Binder edits against the putative pre-16S rRNA nuclease

Target, putative pre-16S rRNA nuclease: MSQSRVMGIDHGKKRVGLALSDPNCKHAFPLEAVAAKDRFKLLSRLQELVTEHGVGEVVVGLPLTMMGEVGPQAQKAQEFAERLRRKLGEGVSVELWDERLSSAQADRGRGAAVDSKDGTRDMMAAVVILQSFLDRKANR

Starting minibinder: QPPPKRYTLAELKELVKSGNPDSFSEIRRAYRQLRKSVPPSEMPELVKVMKELHKLYEAAYAREEAQ

Predicted starting complex, target first:
Amino acid sequence: MSQSRVMGIDHGKKRVGLALSDPNCKHAFPLEAVAAKDRFKLLSRLQELVTEHGVGEVVVGLPLTMMGEVGPQAQKAQEFAERLRRKLGEGVSVELWDERLSSAQADRGRGAAVDSKDGTRDMMAAVVILQSFLDRKANR
Amino acid sequence: QPPPKRYTLAELKELVKSGNPDSFSEIRRAYRQLRKSVPPSEMPELVKVMKELHKLYEAAYAREEAQ
Repeated sequence: MSQSRVMGIDHGKKRVGLALSDPNCKHAFPLEAVAAKDRFKLLSRLQELVTEHGVGEVVVGLPLTMMGEVGPQAQKAQEFAERLRRKLGEGVSVELWDERLSSAQADRGRGAAVDSKDGTRDMMAAVVILQSFLDRKANR
Repeated sequence: QPPPKRYTLAELKELVKSGNPDSFSEIRRAYRQLRKSVPPSEMPELVKVMKELHKLYEAAYAREEAQ
């Protein structure tokens, strides 16, 4: 019996990075990066991908400050997750995932001096977020 | 105890090219290491390799579902 796939999201300023799990929800893979500028186009694209890939759960990175507080970036991720949740409806769960539980925050800091124009770094951040979520589920 | 194996991007590409699902735990270890160690200029190639792996897993899954 196939399981619904999980999508991971890194909500960046310029681009939103996307990752997708395999059908058995064990491994995260890069999917694409989507421009963040036009909110309607972004949400429409995400709904298309969720439908196309049979996604049942979405995990959005929550970039807390080093002190564990909700700063401006985390607030934007929370707002994005809320809008996405309304767009996707009850058939797809949307959860925030503390990036300190993964290496996503440290990896982004390591590569901050180099900007990838093709969304590569955004996609890989999403992979790290999603893989952390999948690993925790496997250990339960 | 032996030191952890150090993977190159070329080795990861060969593991993925083999298409052997039994290699995925090794592929995952190699990917995690390379993600942290490859220079940013090589990250696009790493992404391409992982997308190829994803396609192989989806195809294998689809074949199993058809049976």

All structures and outcomes described here were predicted rather than measured, and real binding may differ.

(1) The first candidate carried Y61->V in helix 3 of the starting design, the initial template. Y61 had rested against P23 in a target loop. The variant was predicted to bind less strongly, and the edit was dropped. The binder could no longer be placed on the target with confidence, so the new contacts were unknown. Valine may have been too short to replace an aromatic ring lying against proline.

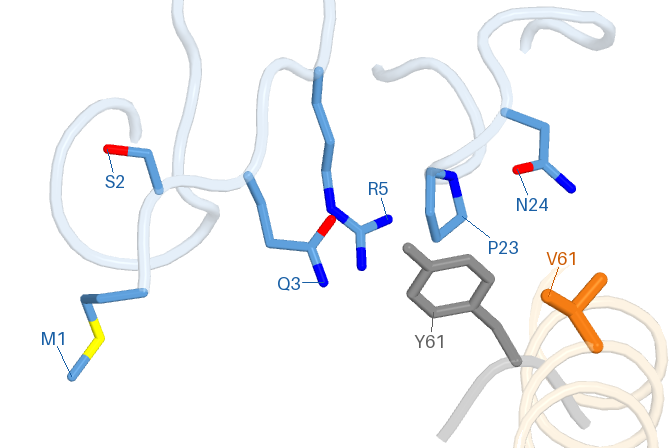
Y61->V near target R5, P23 and N24, with the old side chain in gray, the new one in orange and target residues in blue. Dashes in these pictures mark polar contacts in a single prediction; the text follows the consensus of the predictions, so the two can differ.

(2) K51->N changed a helix 3 lysine that lay against target P30 and hydrogen-bonded to the backbone of target L31. For predicted binding, the edit was highly detrimental, and it was discarded. No reliable binding arrangement emerged. The shorter asparagine probably could not both cover the proline and reach the backbone of this target strand.

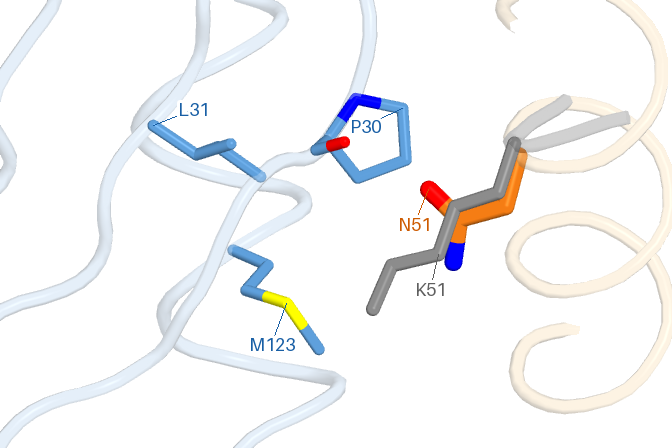
K51->N with target P30, L31 and M123.

(3) E58->M replaced a helix 3 glutamate that formed a salt bridge with target R5 and touched target P23. Engineered into the template, the edit roughly preserved modelled binding and was not adopted. M58 packed against both residues, and binder H54 gained a hydrogen bond to target R5. These contacts may have offset the lost salt bridge.

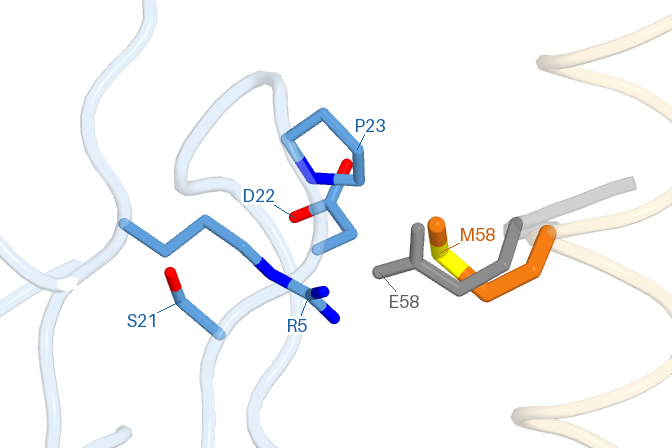
E58->M with target R5, S21, D22 and P23.

(4) V47->T altered a helix 3 valine nestled among target P30, T120, M123 and M124. The variant was expected to bind less strongly, so V47 stayed. The computed complex was too uncertain to assign contacts. Threonine resembles valine in shape, which suggested that the cost came from placing a hydroxyl in a largely nonpolar patch.

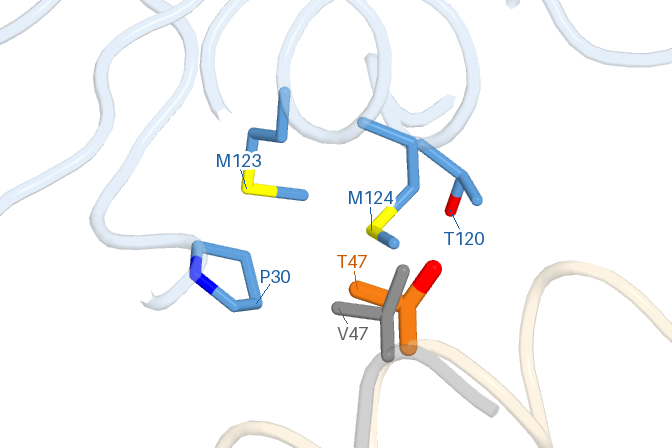
V47->T with target P30, T120, M123 and M124.

(5) R32->M replaced a helix 2 arginine that formed a salt bridge with target D135. The edit was beneficial for predicted binding, and this candidate became the template. M32 lay against Q131 on a target helix. Binder Y31 gained a hydrogen bond to the target A28 backbone but left target M124, while binder Y57 gained a hydrogen bond to target D22 and contact with P23. A backbone hydrogen bond between binder K36 and target R110 disappeared. Nonpolar packing may have suited this site better than an ion pair, although the surrounding shifts could also have contributed.

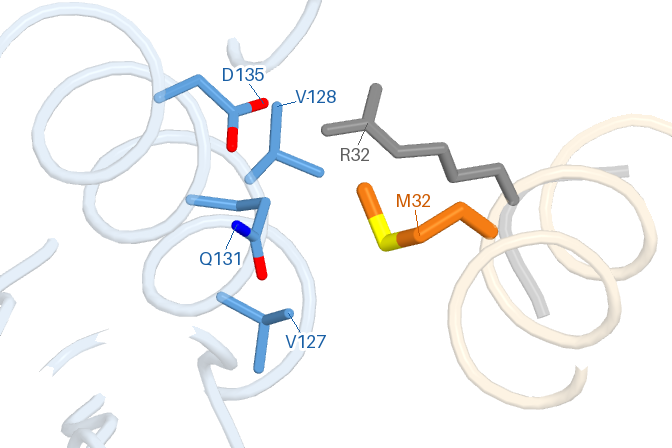
R32->M with target V127, V128, Q131 and D135.

(6) Y31->F, in helix 2, removed the hydroxyl from a tyrosine that hydrogen-bonded to the target A28 backbone. Introduced into the template, it loosened modelled binding and was set aside. F31 touched target M124 instead, while binder M32 lost contact with target Q131, and binder M50 with target M124 and V127. The hydrogen bond had perhaps helped to seat these neighbouring side chains.

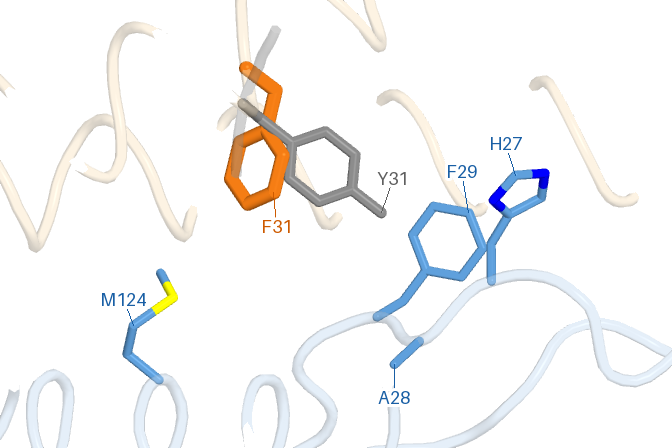
Y31->F with target H27, A28, F29 and M124.

(7) R28->H changed a helix 2 arginine that touched target H27 and Q131 and formed a salt bridge with D135. The variant was predicted to bind more strongly and became the template. Binder H28 packed against target H27 and F29 and hydrogen-bonded to Q131 and the A28 backbone. Binder M32 reached target V127, binder Y57 traded a hydrogen bond to target D22 and contact with P23 for a hydrogen bond to H27, and binder V47 left target T120. The compact ring, able both to pack and to hydrogen-bond, probably fitted the target strand better than the flexible arginine.

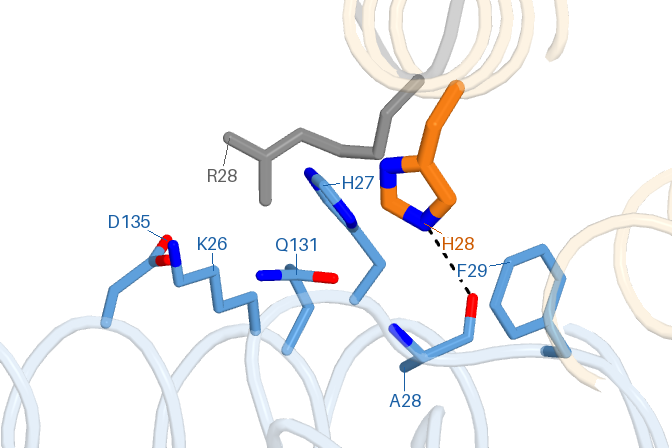
R28->H with target H27, A28, F29, Q131 and D135.

(8) S41->L enlarged a helix 3 serine that only grazed V114 in a target loop. For computed binding, the edit was essentially neutral, and the template was unchanged. L41 made no consistent contact with the target, so the added nonpolar surface apparently went unused.

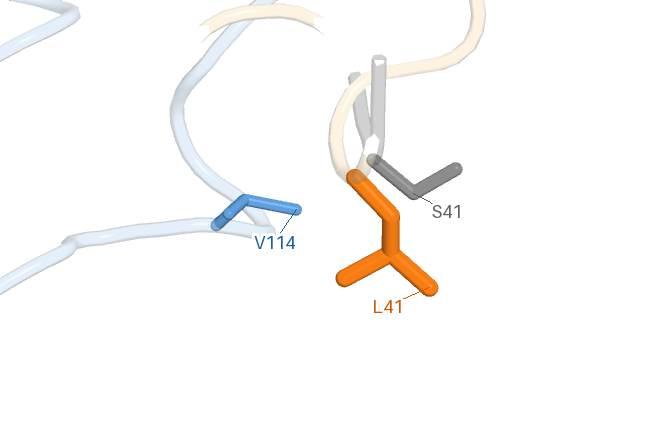
S41->L with target V114.

(9) R35->K exchanged a helix 2 arginine that hydrogen-bonded to target S103, formed a salt bridge with D107 and lay along M124 and V128, close to the similarly charged R110. Placed in the template, the edit weakened predicted binding and was not kept. K35 retained the salt bridge and nonpolar contacts and made a backbone hydrogen bond with target R110, but lacked the bond to S103. Binder P40 lost target V114, and binder M50 gained target F29. Positive charge alone seemed insufficient, perhaps because arginine's broader head could engage target S103 and D107 together.

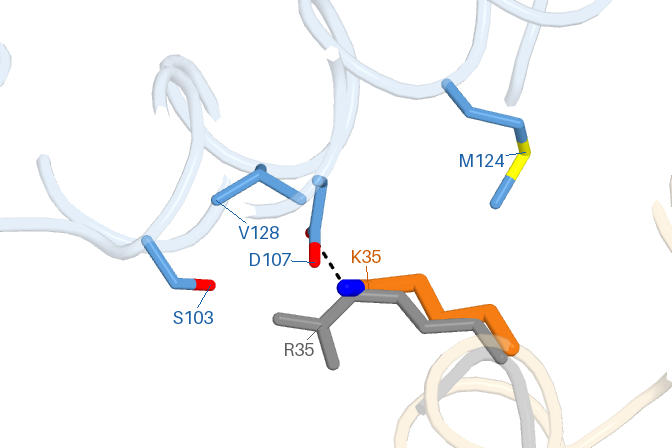
R35->K with target S103, D107, M124 and V128.

(10) M50->Q replaced a helix 3 methionine that rested on target P30. The variant was expected to bind far less strongly and was rejected. Q50 nevertheless touched target F29 and P30 and hydrogen-bonded to the A28 backbone, so the contacts did not explain the loss. Possibly one hydrogen bond could not repay the cost of removing an amide from water.

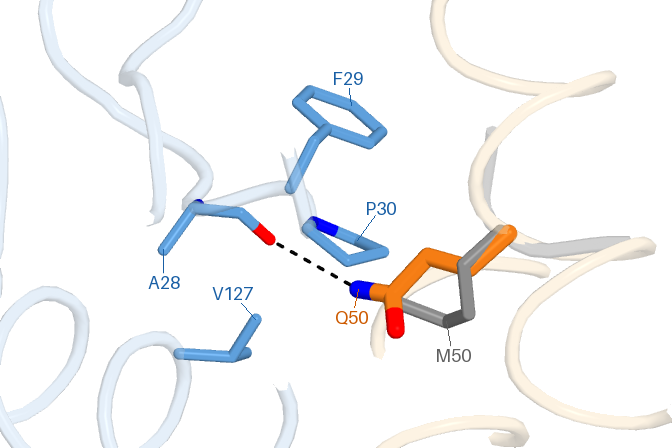
M50->Q with target A28, F29, P30 and V127.

(11) S41->A trimmed the helix 3 serine at the fringe of target V114. The edit was about neutral for predicted binding and was not carried forward. A41 had no persistent target contact, and binder R35 no longer sat close to target R110. With leucine and alanine both tolerated, position 41 appeared to contribute little.

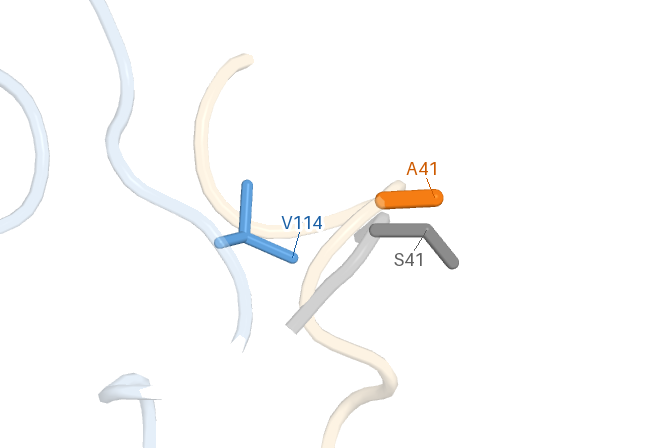
S41->A with target V114.

(12) P44->T changed a helix 3 proline that lightly brushed target D118 and T120. Engineered into the template, it left modelled binding much the same, and P44 was retained. T44 hydrogen-bonded to target D118, binder V47 regained target T120, and binder R35 was no longer near target R110. A hydrogen bond to a loop residue may have offered little over bonding to water.

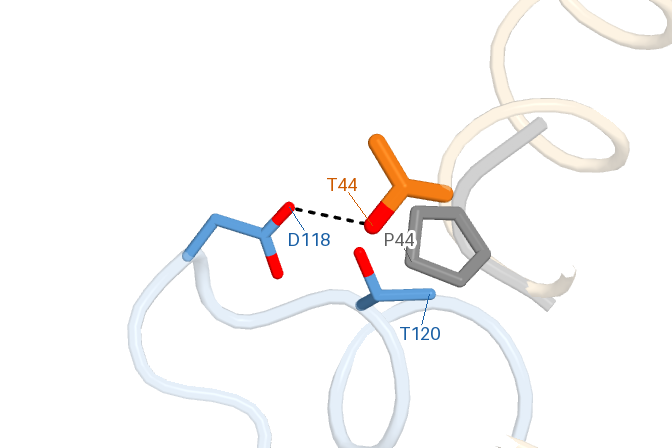
P44->T with target D118 and T120.

(13) M50->Y put an aromatic ring in place of the helix 3 methionine lying on target P30. The variant was predicted to bind much less strongly and was discarded. Y50 hydrogen-bonded to the target A28 backbone and touched F29 and P30. Binder P40 gained target A113, but binder M32, M43 and H54 lost target V127, T120 and L20, respectively. The ring may have pushed the surfaces apart. Together with the glutamine result, this suggested a site suited to a flexible side chain without a polar tip.

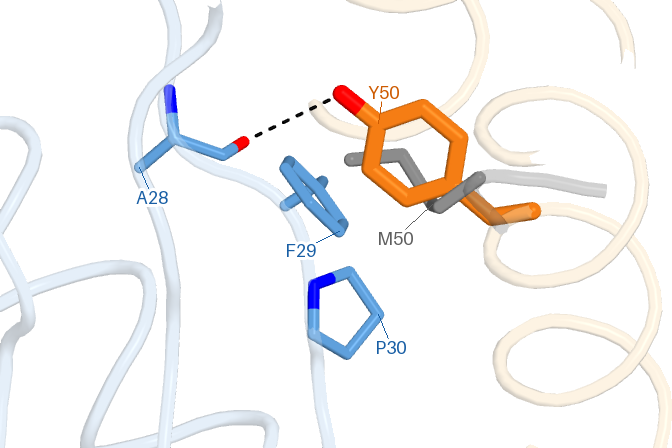
M50->Y with target A28, F29 and P30.

(14) E58->R reversed the charge of the helix 3 glutamate that paired with target R5 and touched P23. For computed binding, the edit was strongly detrimental, and E58 stayed. R58 sat close to the positive target R5. Binder H54 gained a hydrogen bond to that arginine, and binder P40 and M50 reached target A113 and F29, respectively. Because uncharged methionine had been tolerated, repulsion was a likelier cause than the missing salt bridge.

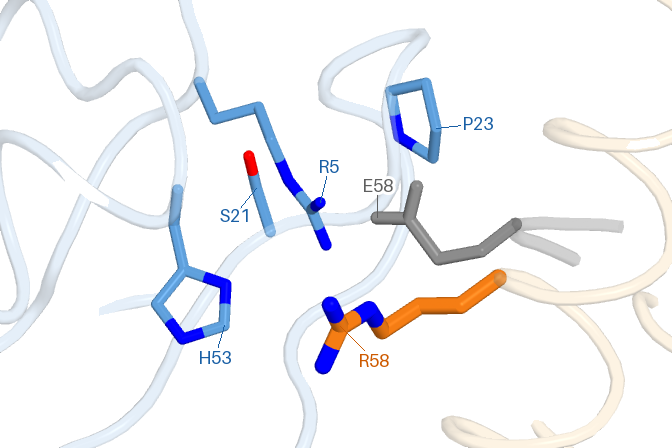
E58->R with target R5, S21, P23 and H53.

(15) L53->K replaced a helix 3 leucine lying against target F29. Introduced into the template, it greatly loosened predicted binding and was dropped. K53 still touched F29, but binder H28 lost that ring and binder M32 lost target V127. Binder Y31 and V47 gained contact with target V127 and T120, respectively, and binder Y57 hydrogen-bonded to target D22. These gains probably could not offset a charge partly buried in a nonpolar patch.

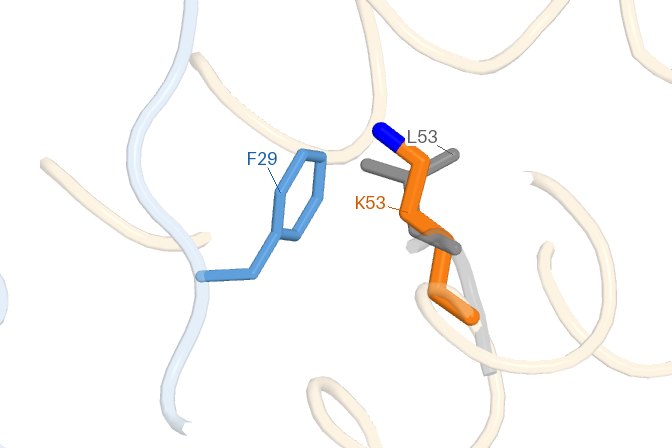
L53->K with target F29.

(16) Y57->F removed the hydroxyl from a helix 3 tyrosine that touched target D22, H27 and F29 and hydrogen-bonded to H27. The variant was predicted to bind more strongly and became the template. F57 kept the packing, binder S25 now hydrogen-bonded to target H27, and binder V47 regained target T120. The ring appeared to be the useful part, since serine could serve as the histidine's polar partner.

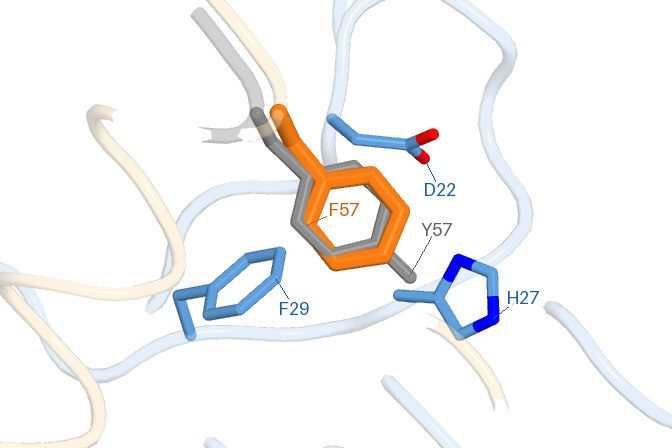
Y57->F with target D22, H27 and F29.

The best design combined R32->M, R28->H and Y57->F. It was predicted to bind far more strongly than the starting design, and its interface was modelled with confidence.

Final minibinder: QPPPKRYTLAELKELVKSGNPDSFSEIHRAYMQLRKSVPPSEMPELVKVMKELHKLFEAAYAREEAQ

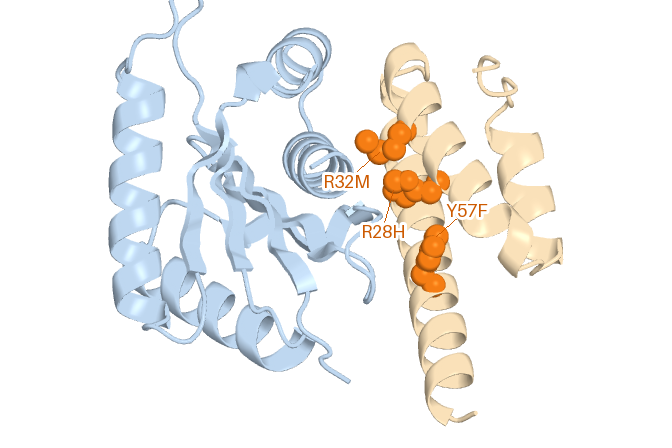
The final complex, with the target in pale blue, the binder in pale orange and the side chains that differ from the start as orange spheres.

Overall, the predictions favored a binder that covered target F29 and P30 and the helical surface around M123, M124 and V127 with nonpolar side chains. On binder helix 3, this meant a small branched residue at V47, flexible methionine at M50, aliphatic L53 and aromatic F57, with another ring, Y61, against target P23. On binder helix 2, histidine at 28 and methionine at 32 were preferred to arginines paired with target D135. Binder P40, M43 and H54 also made contact but were not varied.

The favored polar residues on the binder were K51, reaching the target L31 backbone, and R35, spanning target S103 and D107. Tyrosine was preferred to phenylalanine at binder position 31, although it was not among the final design's main contacts. Binder position 58 accepted glutamate or methionine, and the edits at peripheral positions 41 and 44 made little difference. The predictions disfavored a positive charge facing target R5, polar or charged groups at binder positions 47, 50 and 53, and the shorter side chains tried at 35, 51 and 61.